A lone histidine sits on a loop at one edge of this binding site, which continues across neighboring strands to a helix. The target is a bacterial dinitrogenase iron-molybdenum cofactor biosynthesis domain-containing protein, and the binder is a 77-residue minibinder that meets it with two helices.

Target sequence: MIIAFASKNHLGLNSDIGSDIVNSEYITVAEVEDGKLKKVKNVENIFYNDQKLNAKDFVDFISKTNAEIFVVMNISEEIKAELLKNNISVKLVTLGRIADILKSF

Starting binder: SLRRELDERLEELEVIEFLLIMEIAKRERIIRTGEGGNVGLSREIRAAGLPLLATVTGMVSTVMTQISIVEEIEAQQ

Here is the predicted structure of the unmutated complex.
Amino acid sequence: MIIAFASKNHLGLNSDIGSDIVNSEYITVAEVEDGKLKKVKNVENIFYNDQKLNAKDFVDFISKTNAEIFVVMNISEEIKAELLKNNISVKLVTLGRIADILKSF
Amino acid sequence: SLRRELDERLEELEVIEFLLIMEIAKRERIIRTGEGGNVGLSREIRAAGLPLLATVTGMVSTVMTQISIVEEIEAQQ
């Protein structure tokens, strides 16, 4: 299972979850296999501070991570719907550290 | 670059730290409930794991500090 997290900064699992896509500097991608974390990769979010966030462009970007789930605090219904069309579910969470959120998977 | 190397180190250490946290949590549950494993072995594994986790957590903290220093230097350029 591959999970993509909106990350506030570059600190991976030690980062806070991003409030939304445009305020998240990074995307933290976690690969979990047999209930064990296998790999973490932190990638720059090319949509950080993007005044015009295109839903299809974001979904194409996230699809390259092979994530099945995208985790963030807030997301527009347009982007959520576009992610779902591409078999990427959205999990909305409250403020917290990504490492702690990852424990719920 | 130095920044990319530190990012990779952080990624590797965070995986190790998370796995240790989860293993210790498993052992604590077995000790508490007496279910899902050997209590005596779980006490031994927890006793060995806690100092290792403390070491790895310290390494993570050090790398995060190093990244912050590099970011400060880069921002001044």
């Amino acid at each position: 299972m591959i999970i993509a997290f909106a990350s506030k900064n570059h600190l991976g699992l030690n980062s806070d979850i991003g409030s939304d896509i445009v305020n998240s500097e990074y995307i933290t991608v976690a690969e979990v296999e047999d209930g064990k974390l296998k790999k973490v990769k932190n990638v720059e979010n090319i949509f950080y501070n993007d005044q015009k966030l295109n839903a299809k462009d974001f979904v194409d970007f996230i699809s390259k991570t092979n994530a099945e789930i995208f985790v963030v605090m807030n997301i527009s219904e347009e982007i959520k719907a576009e992610l779902l069309k591409n078999n990427i579910s959205v999990k909305l969470v409250t403020l917290g550290r990504i490492a702690d959120i990852l424990k719920s998977f | 670059s130095l920044r990319r190397e530190l990012d990779e180190r952080l990624e590797e250490l965070e995986v190790i730290e998370f796995l240790l946290i989860m293993e210790i949590a498993k052992r604590e549950r077995i000790i508490r409930t007496g279910e899902g494993g050997n209590v005596g072995l779980s006490r031994e594994i927890r006793a060995a794991g806690l100092p290792l986790l403390a070491t790895v957590t310290g390494m993570v903290s050090t790398v995060m500090t190093q990244i912050s220093i590099v970011e400060e230097i880069e921002a001044q350029q």

All structures and binding effects here, however plausible, are computed rather than measured. Each mutant is built on the current lead, the best design so far, which at first is the starting binder.

## Mutant 1: Glu14His/Val60Gln

Does Glu14His/Val60Gln bind the target more tightly than the current lead does?

Result: No, it is predicted to bind far less tightly. The binder's Glu14, on helix 1, lies against target Gly12 and Leu13 and hydrogen-bonds to Asn14 and the Leu13 backbone. Binder Val60, on helix 2, only grazes target Asn14. A histidine ring may fit this loop poorly, but the mutant cannot be placed reliably, and either change could be responsible.

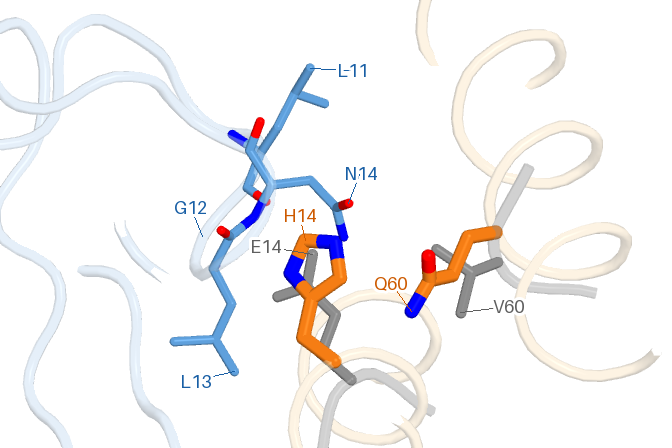
Glu14His/Val60Gln laid onto the earlier pose near target Leu11, Gly12, Leu13 and Asn14, with old side chains gray, new ones orange and target residues blue. Here and below, any dashes link polar atoms that lie close in one sampled model; the text follows the consensus of the predictions, so the two can differ.

## Mutant 2: Leu10Ala/Glu11Arg

Is Leu10Ala/Glu11Arg something you would regret ordering?

Result: Probably; predicted binding gets much worse. On helix 1, the binder's Leu10 touches target Leu11, while its Glu11 rests on target Val40 and Lys41 and hydrogen-bonds to the Asn42 backbone. No dependable pose emerges. Alanine offers less nonpolar surface and arginine reverses a charge, so both may contribute.

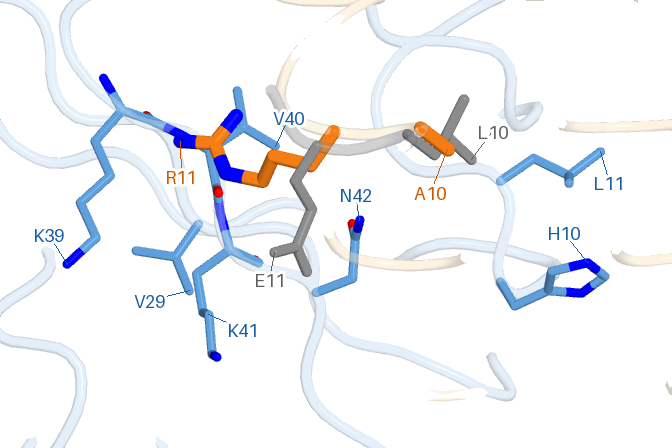
Leu10Ala/Glu11Arg overlaid on the earlier pose, beside target Leu11, Val40, Lys41 and Asn42.

## Mutant 3: Arg4Trp/Met64Gln

How does Arg4Trp/Met64Gln look for binding?

Result: Poor; modelled binding deteriorates sharply. Binder Arg4, on helix 1, just brushes target Asn42, whereas binder Met64, on helix 2, leans on target Leu11 and Asn14. A polar amide beside leucine or a bulky tryptophan at the edge could be costly, but the mutant's placement is uncertain and the two effects cannot be separated.

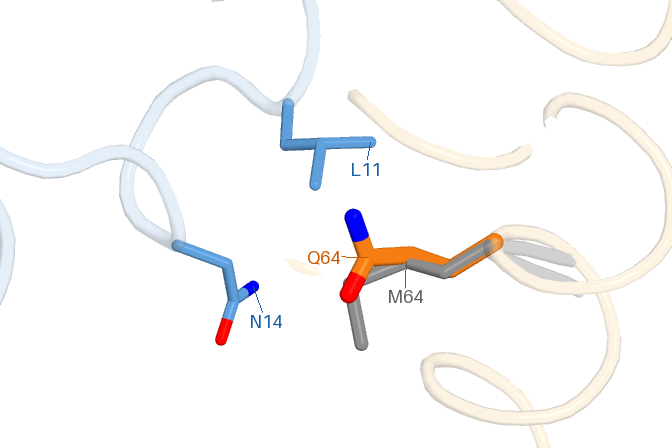
Met64Gln laid onto the earlier pose, with target Leu11 and Asn14.

## Mutant 4: Arg3Thr/Phe18Tyr

Does Arg3Thr/Phe18Tyr hold on to the target more tightly?

Result: Seemingly not; its predicted grip loosens. Binder Arg3 hydrogen-bonds to target Tyr26, and binder Phe18, further along helix 1, nestles among target Leu13, Leu37, Leu102 and Lys103. Threonine is probably too short for that hydrogen bond, and tyrosine brings a hydroxyl to a mostly nonpolar pocket. With no trustworthy pose, neither explanation is established.

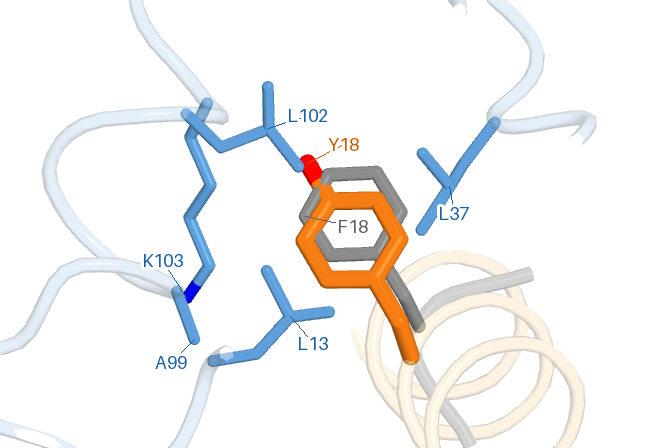
Phe18Tyr among target Leu13, Leu37, Ala99, Leu102 and Lys103.

## Mutant 5: Leu10Trp

How does Leu10Trp stack up against the current lead on binding?

Result: Far behind it, by prediction. The binder's Leu10 meets target Leu11 in a simple hydrophobic contact, and with tryptophan the complex has no well-defined arrangement. Since tryptophan is also hydrophobic, the likely trouble is the size and shape of its rigid double ring.

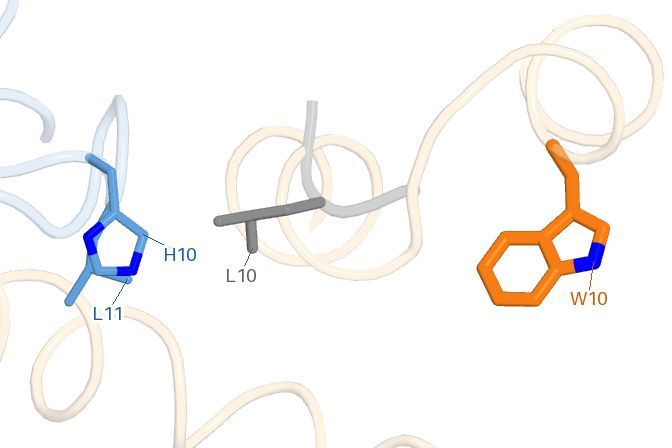
Leu10Trp superimposed on the earlier pose, next to target His10 and Leu11.

## Mutant 6: Glu11Arg/Leu19Met

Does Glu11Arg/Leu19Met bind more tightly than the current lead?

Result: No, computed binding is far weaker. In the lead, binder Glu11 bonds to the target's Asn42 backbone, and binder Leu19, also on helix 1, touches target Leu37. The new contacts are uncertain. Arginine may be repelled by target Lys41, although the methionine could share the blame.

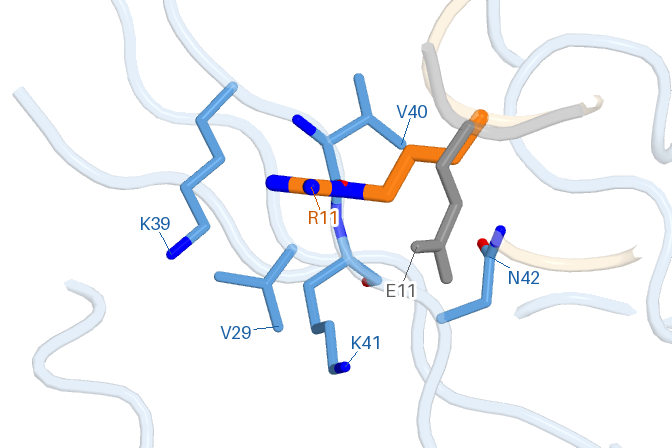
Glu11Arg laid onto the earlier pose, near target Lys39, Val40, Lys41 and Asn42.

## Mutant 7: Glu11Asp

Would you regret ordering Glu11Asp, as far as binding goes?

Result: Probably; binding is expected to get much worse. Aspartate keeps the charge of binder Glu11 and is only one carbon shorter, yet no reliable pose remains. This suggests that charge alone is insufficient: the side chain seems to need glutamate's length to lie along target Val40 and Lys41 and reach the Asn42 backbone.

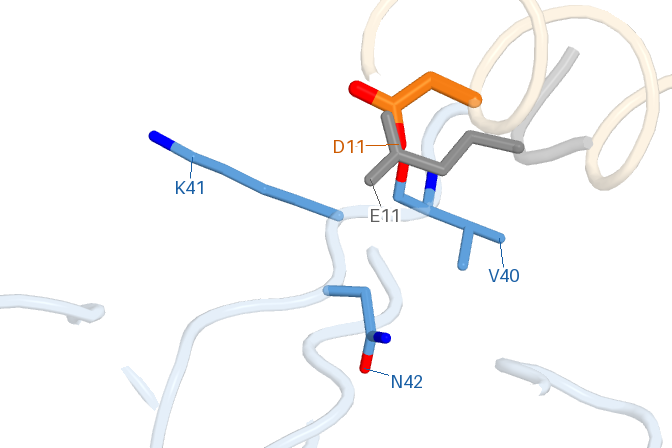
Glu11Asp beside target Val40, Lys41 and Asn42.

## Mutant 8: Phe18Met/Ile67Ala

What is the binding outlook for Phe18Met/Ile67Ala?

Result: Poor; predicted binding falls steeply. Binder Phe18 occupies the target's leucine-lined pocket, and binder Ile67, on helix 2, sits against target His10. Methionine gives up the aromatic ring and alanine most of a side chain, so packing may thin at both sites, though the model cannot position this mutant with confidence.

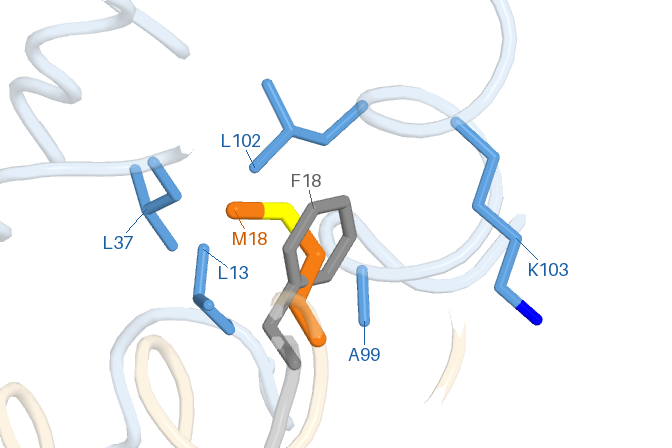
Phe18Met overlaid on the earlier pose, among target Leu13, Leu37, Leu102 and Lys103.

## Mutant 9: Ile67Tyr

Does Ile67Tyr give a firmer hold on the target?

Result: Seemingly not; the modelled grip loosens greatly. The contact between binder Ile67 and target His10 gives way to an uncertain arrangement. A long aromatic side chain may crowd the target loop where compact isoleucine fits.

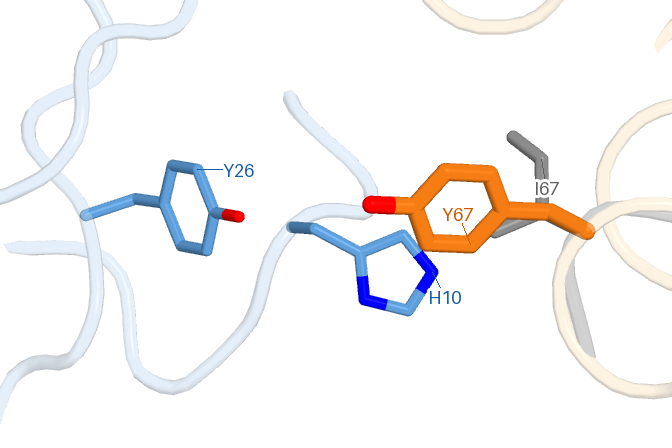
Ile67Tyr laid onto the earlier pose, near target His10 and Tyr26.

## Mutant 10: Glu11His/Glu14Lys

How does Glu11His/Glu14Lys compare with the current lead?

Result: Far behind it in predicted binding. The two binder glutamates hydrogen-bond to the target backbone, at Asn42 and Leu13 respectively. Histidine has a different reach, and charged lysine cannot accept a hydrogen bond, so both anchors may be lost. There is no firm pose to confirm this.

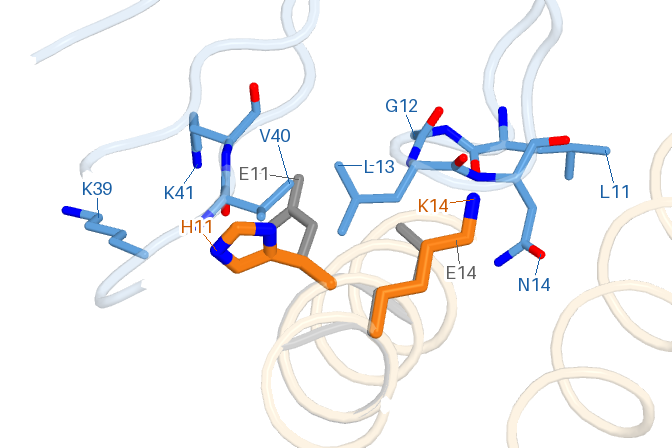
Glu11His/Glu14Lys superimposed on the earlier pose, with target Gly12, Leu13, Asn14, Val40 and Lys41.

## Mutant 11: Met22Arg

Does Met22Arg bind the target more tightly than the current lead does?

Result: No, far less tightly in the prediction. Binder Met22, on helix 1, only skims target Lys103, and the mutant has no convincing placement. So light a contact does not explain so large a loss, though repulsion between arginine and the target's Lys36 and Lys103 is plausible.

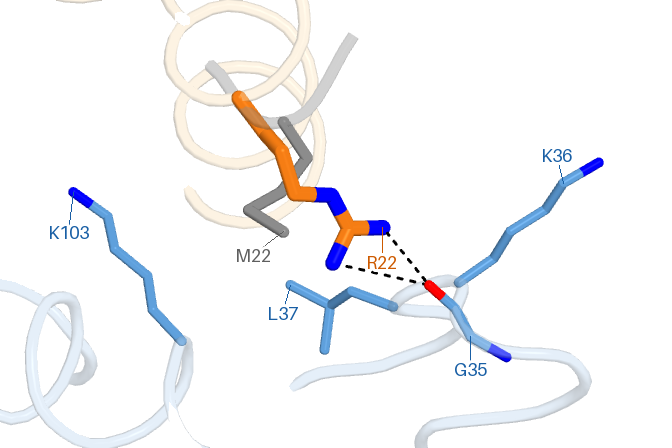
Met22Arg near target Gly35, Lys36, Leu37 and Lys103.

## Mutant 12: Asp7Met/Glu14Gln

Is Asp7Met/Glu14Gln something you would regret ordering?

Result: No, it greatly improves predicted binding. On helix 1, binder Asp7 has no steady partner, whereas Met7 reaches target His10, Tyr26 and Asn42. Binder Gln14 keeps the glutamate's contacts and adds a hydrogen bond to the target's Leu11 backbone, probably because an amide can donate as well as accept. Elsewhere, binder Arg3 gains a salt bridge to target Glu44, and binder Glu71 meets target His10. Neither change can be credited alone, and both carry forward in the new lead.

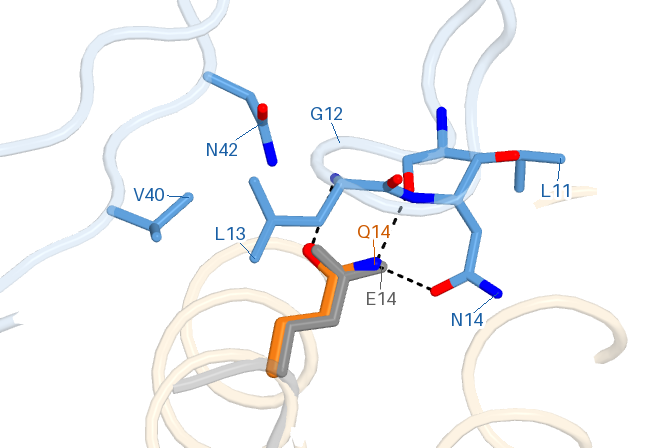
Glu14Gln beside target Leu11, Gly12, Leu13 and Asn14.

## Mutant 13: Phe18Gln

How does Phe18Gln look for binding?

Result: Poor; computed binding deteriorates greatly. Binder Phe18 touches target Leu13, Leu37, Leu102 and Lys103, while glutamine retains only Leu37. A smaller, polar side chain apparently leaves this hydrophobic pocket underfilled.

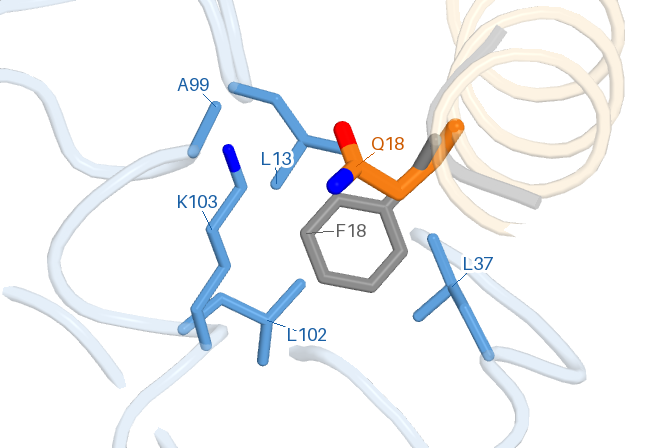
Phe18Gln among target Leu13, Leu37, Ala99, Leu102 and Lys103.

## Mutant 14: Phe18Tyr/Met64Ala

Does Phe18Tyr/Met64Ala hold on to the target more tightly?

Result: Seemingly not; its predicted grip stays similar. Binder Tyr18 keeps all of phenylalanine's pocket contacts. Binder Ala64 trades methionine's contacts with target Leu11 and Asn14 for a hydrogen bond from its own backbone to target His10. The binder's Arg3 and Gln14 lose their hydrogen bonds to target Tyr26 and Asn14, and its Leu10 parts from target Leu11.

Gains and losses may cancel, and neither change is kept. The pocket seems able to hold tyrosine, which casts suspicion on Arg3Thr in mutant 4, although the backgrounds differ.

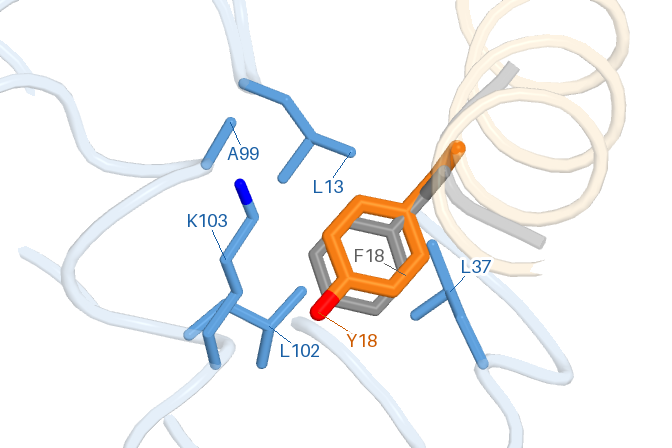
Phe18Tyr with target Leu13, Leu37, Ala99, Leu102 and Lys103.

## Mutant 15: Glu71Phe

How does Glu71Phe stack up against the current lead on binding?

Result: Ahead of it, by prediction. Binder position 71, on helix 2, touches target His10 both before and after, so no new partner explains the gain. A flat aromatic ring may simply lie against histidine better than a carboxylate does. The change carries forward into the current lead.

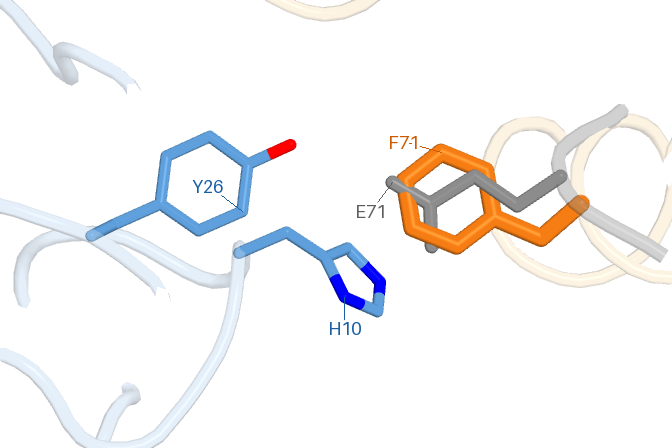
Glu71Phe next to target His10 and Tyr26.

## Mutant 16: Glu11Gln/Phe71Tyr

Does Glu11Gln/Phe71Tyr bind more tightly than the current lead?

Result: No, it is expected to bind less tightly. Binder Gln11 still rests on target Val40 and Lys41 but loses the hydrogen bond to the Asn42 backbone. Binder Tyr71 stays against target His10 and adds a hydrogen bond to target Tyr26. The lost bond may outweigh the new one, consistent with the other replacements of Glu11, though neither change is tested alone.

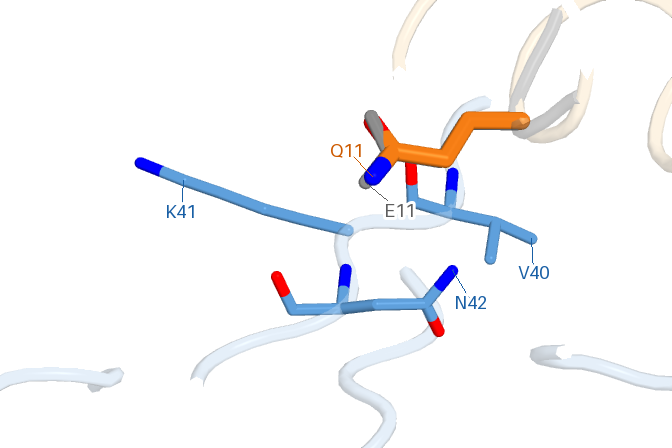
Glu11Gln beside target Val40, Lys41 and Asn42.

## Mutant 17: Thr55Pro

Would you regret ordering Thr55Pro?

Result: Probably; predicted binding gets much worse. Neither threonine nor proline at binder position 55 makes lasting contact with the target, so contacts do not explain the loss. Proline lacks the backbone hydrogen that helices rely on, and it may distort helix 2.

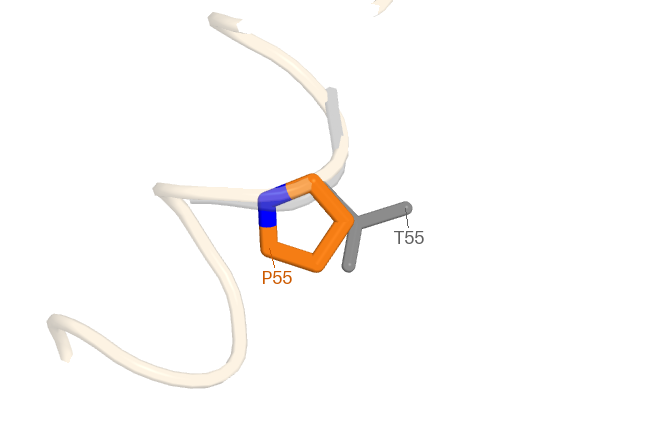
Thr55Pro, with no target residue close enough to be drawn.

## What the target favors

The best design overall is mutant 15, which carries Asp7Met/Glu14Gln/Glu71Phe and is predicted to bind far better than the start, with a confidently modelled interface.

Final binder: SLRRELMERLEELQVIEFLLIMEIAKRERIIRTGEGGNVGLSREIRAAGLPLLATVTGMVSTVMTQISIVFEIEAQQ

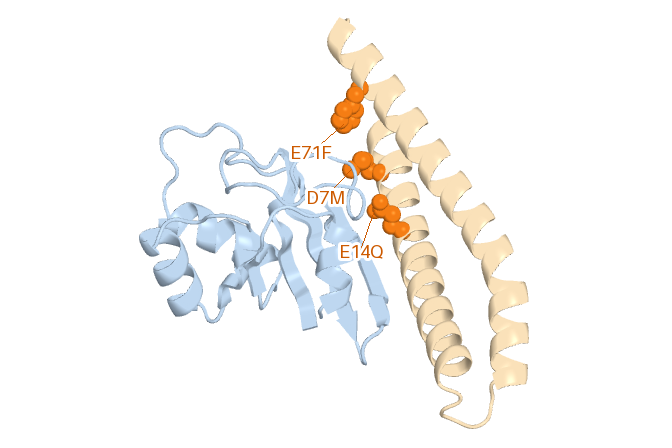
The whole final complex, with the target pale blue, the binder pale orange and the Asp7Met/Glu14Gln/Glu71Phe side chains as orange spheres.

The predictions favor two polar anchors on binder helix 1. Position 11 suits glutamate, which reaches the target's Asn42 backbone where even aspartate fares badly. Position 14 suits glutamine, at least alongside Met7, bonding to target Asn14 and the backbone of Leu11 and Leu13. Near the helix's start, binder Arg3 pairs with target Glu44.

Around these anchors, the predictions favor well-fitted nonpolar side chains. Binder position 18 calls for an aromatic ring among target Leu13, Leu37, Leu102 and Lys103: phenylalanine, or possibly tyrosine. Binder Val15 and Leu19 cover the target strand from Lys36 to Val40, and binder Met22 meets target Lys103. The binder's Leu10 and Met64 lie against target Leu11, though Met64 appears replaceable in at least one combination. Its Met7, Ile67 and Phe71 gather around the target's His10.

The changes to avoid, by these predictions, are large rings at binder positions 10 and 67, any of the tested replacements for Glu11, a polar amide at 18, arginine at 22 and proline within helix 2. Histidine and lysine at 14 are also suspect, although each appears only alongside another change.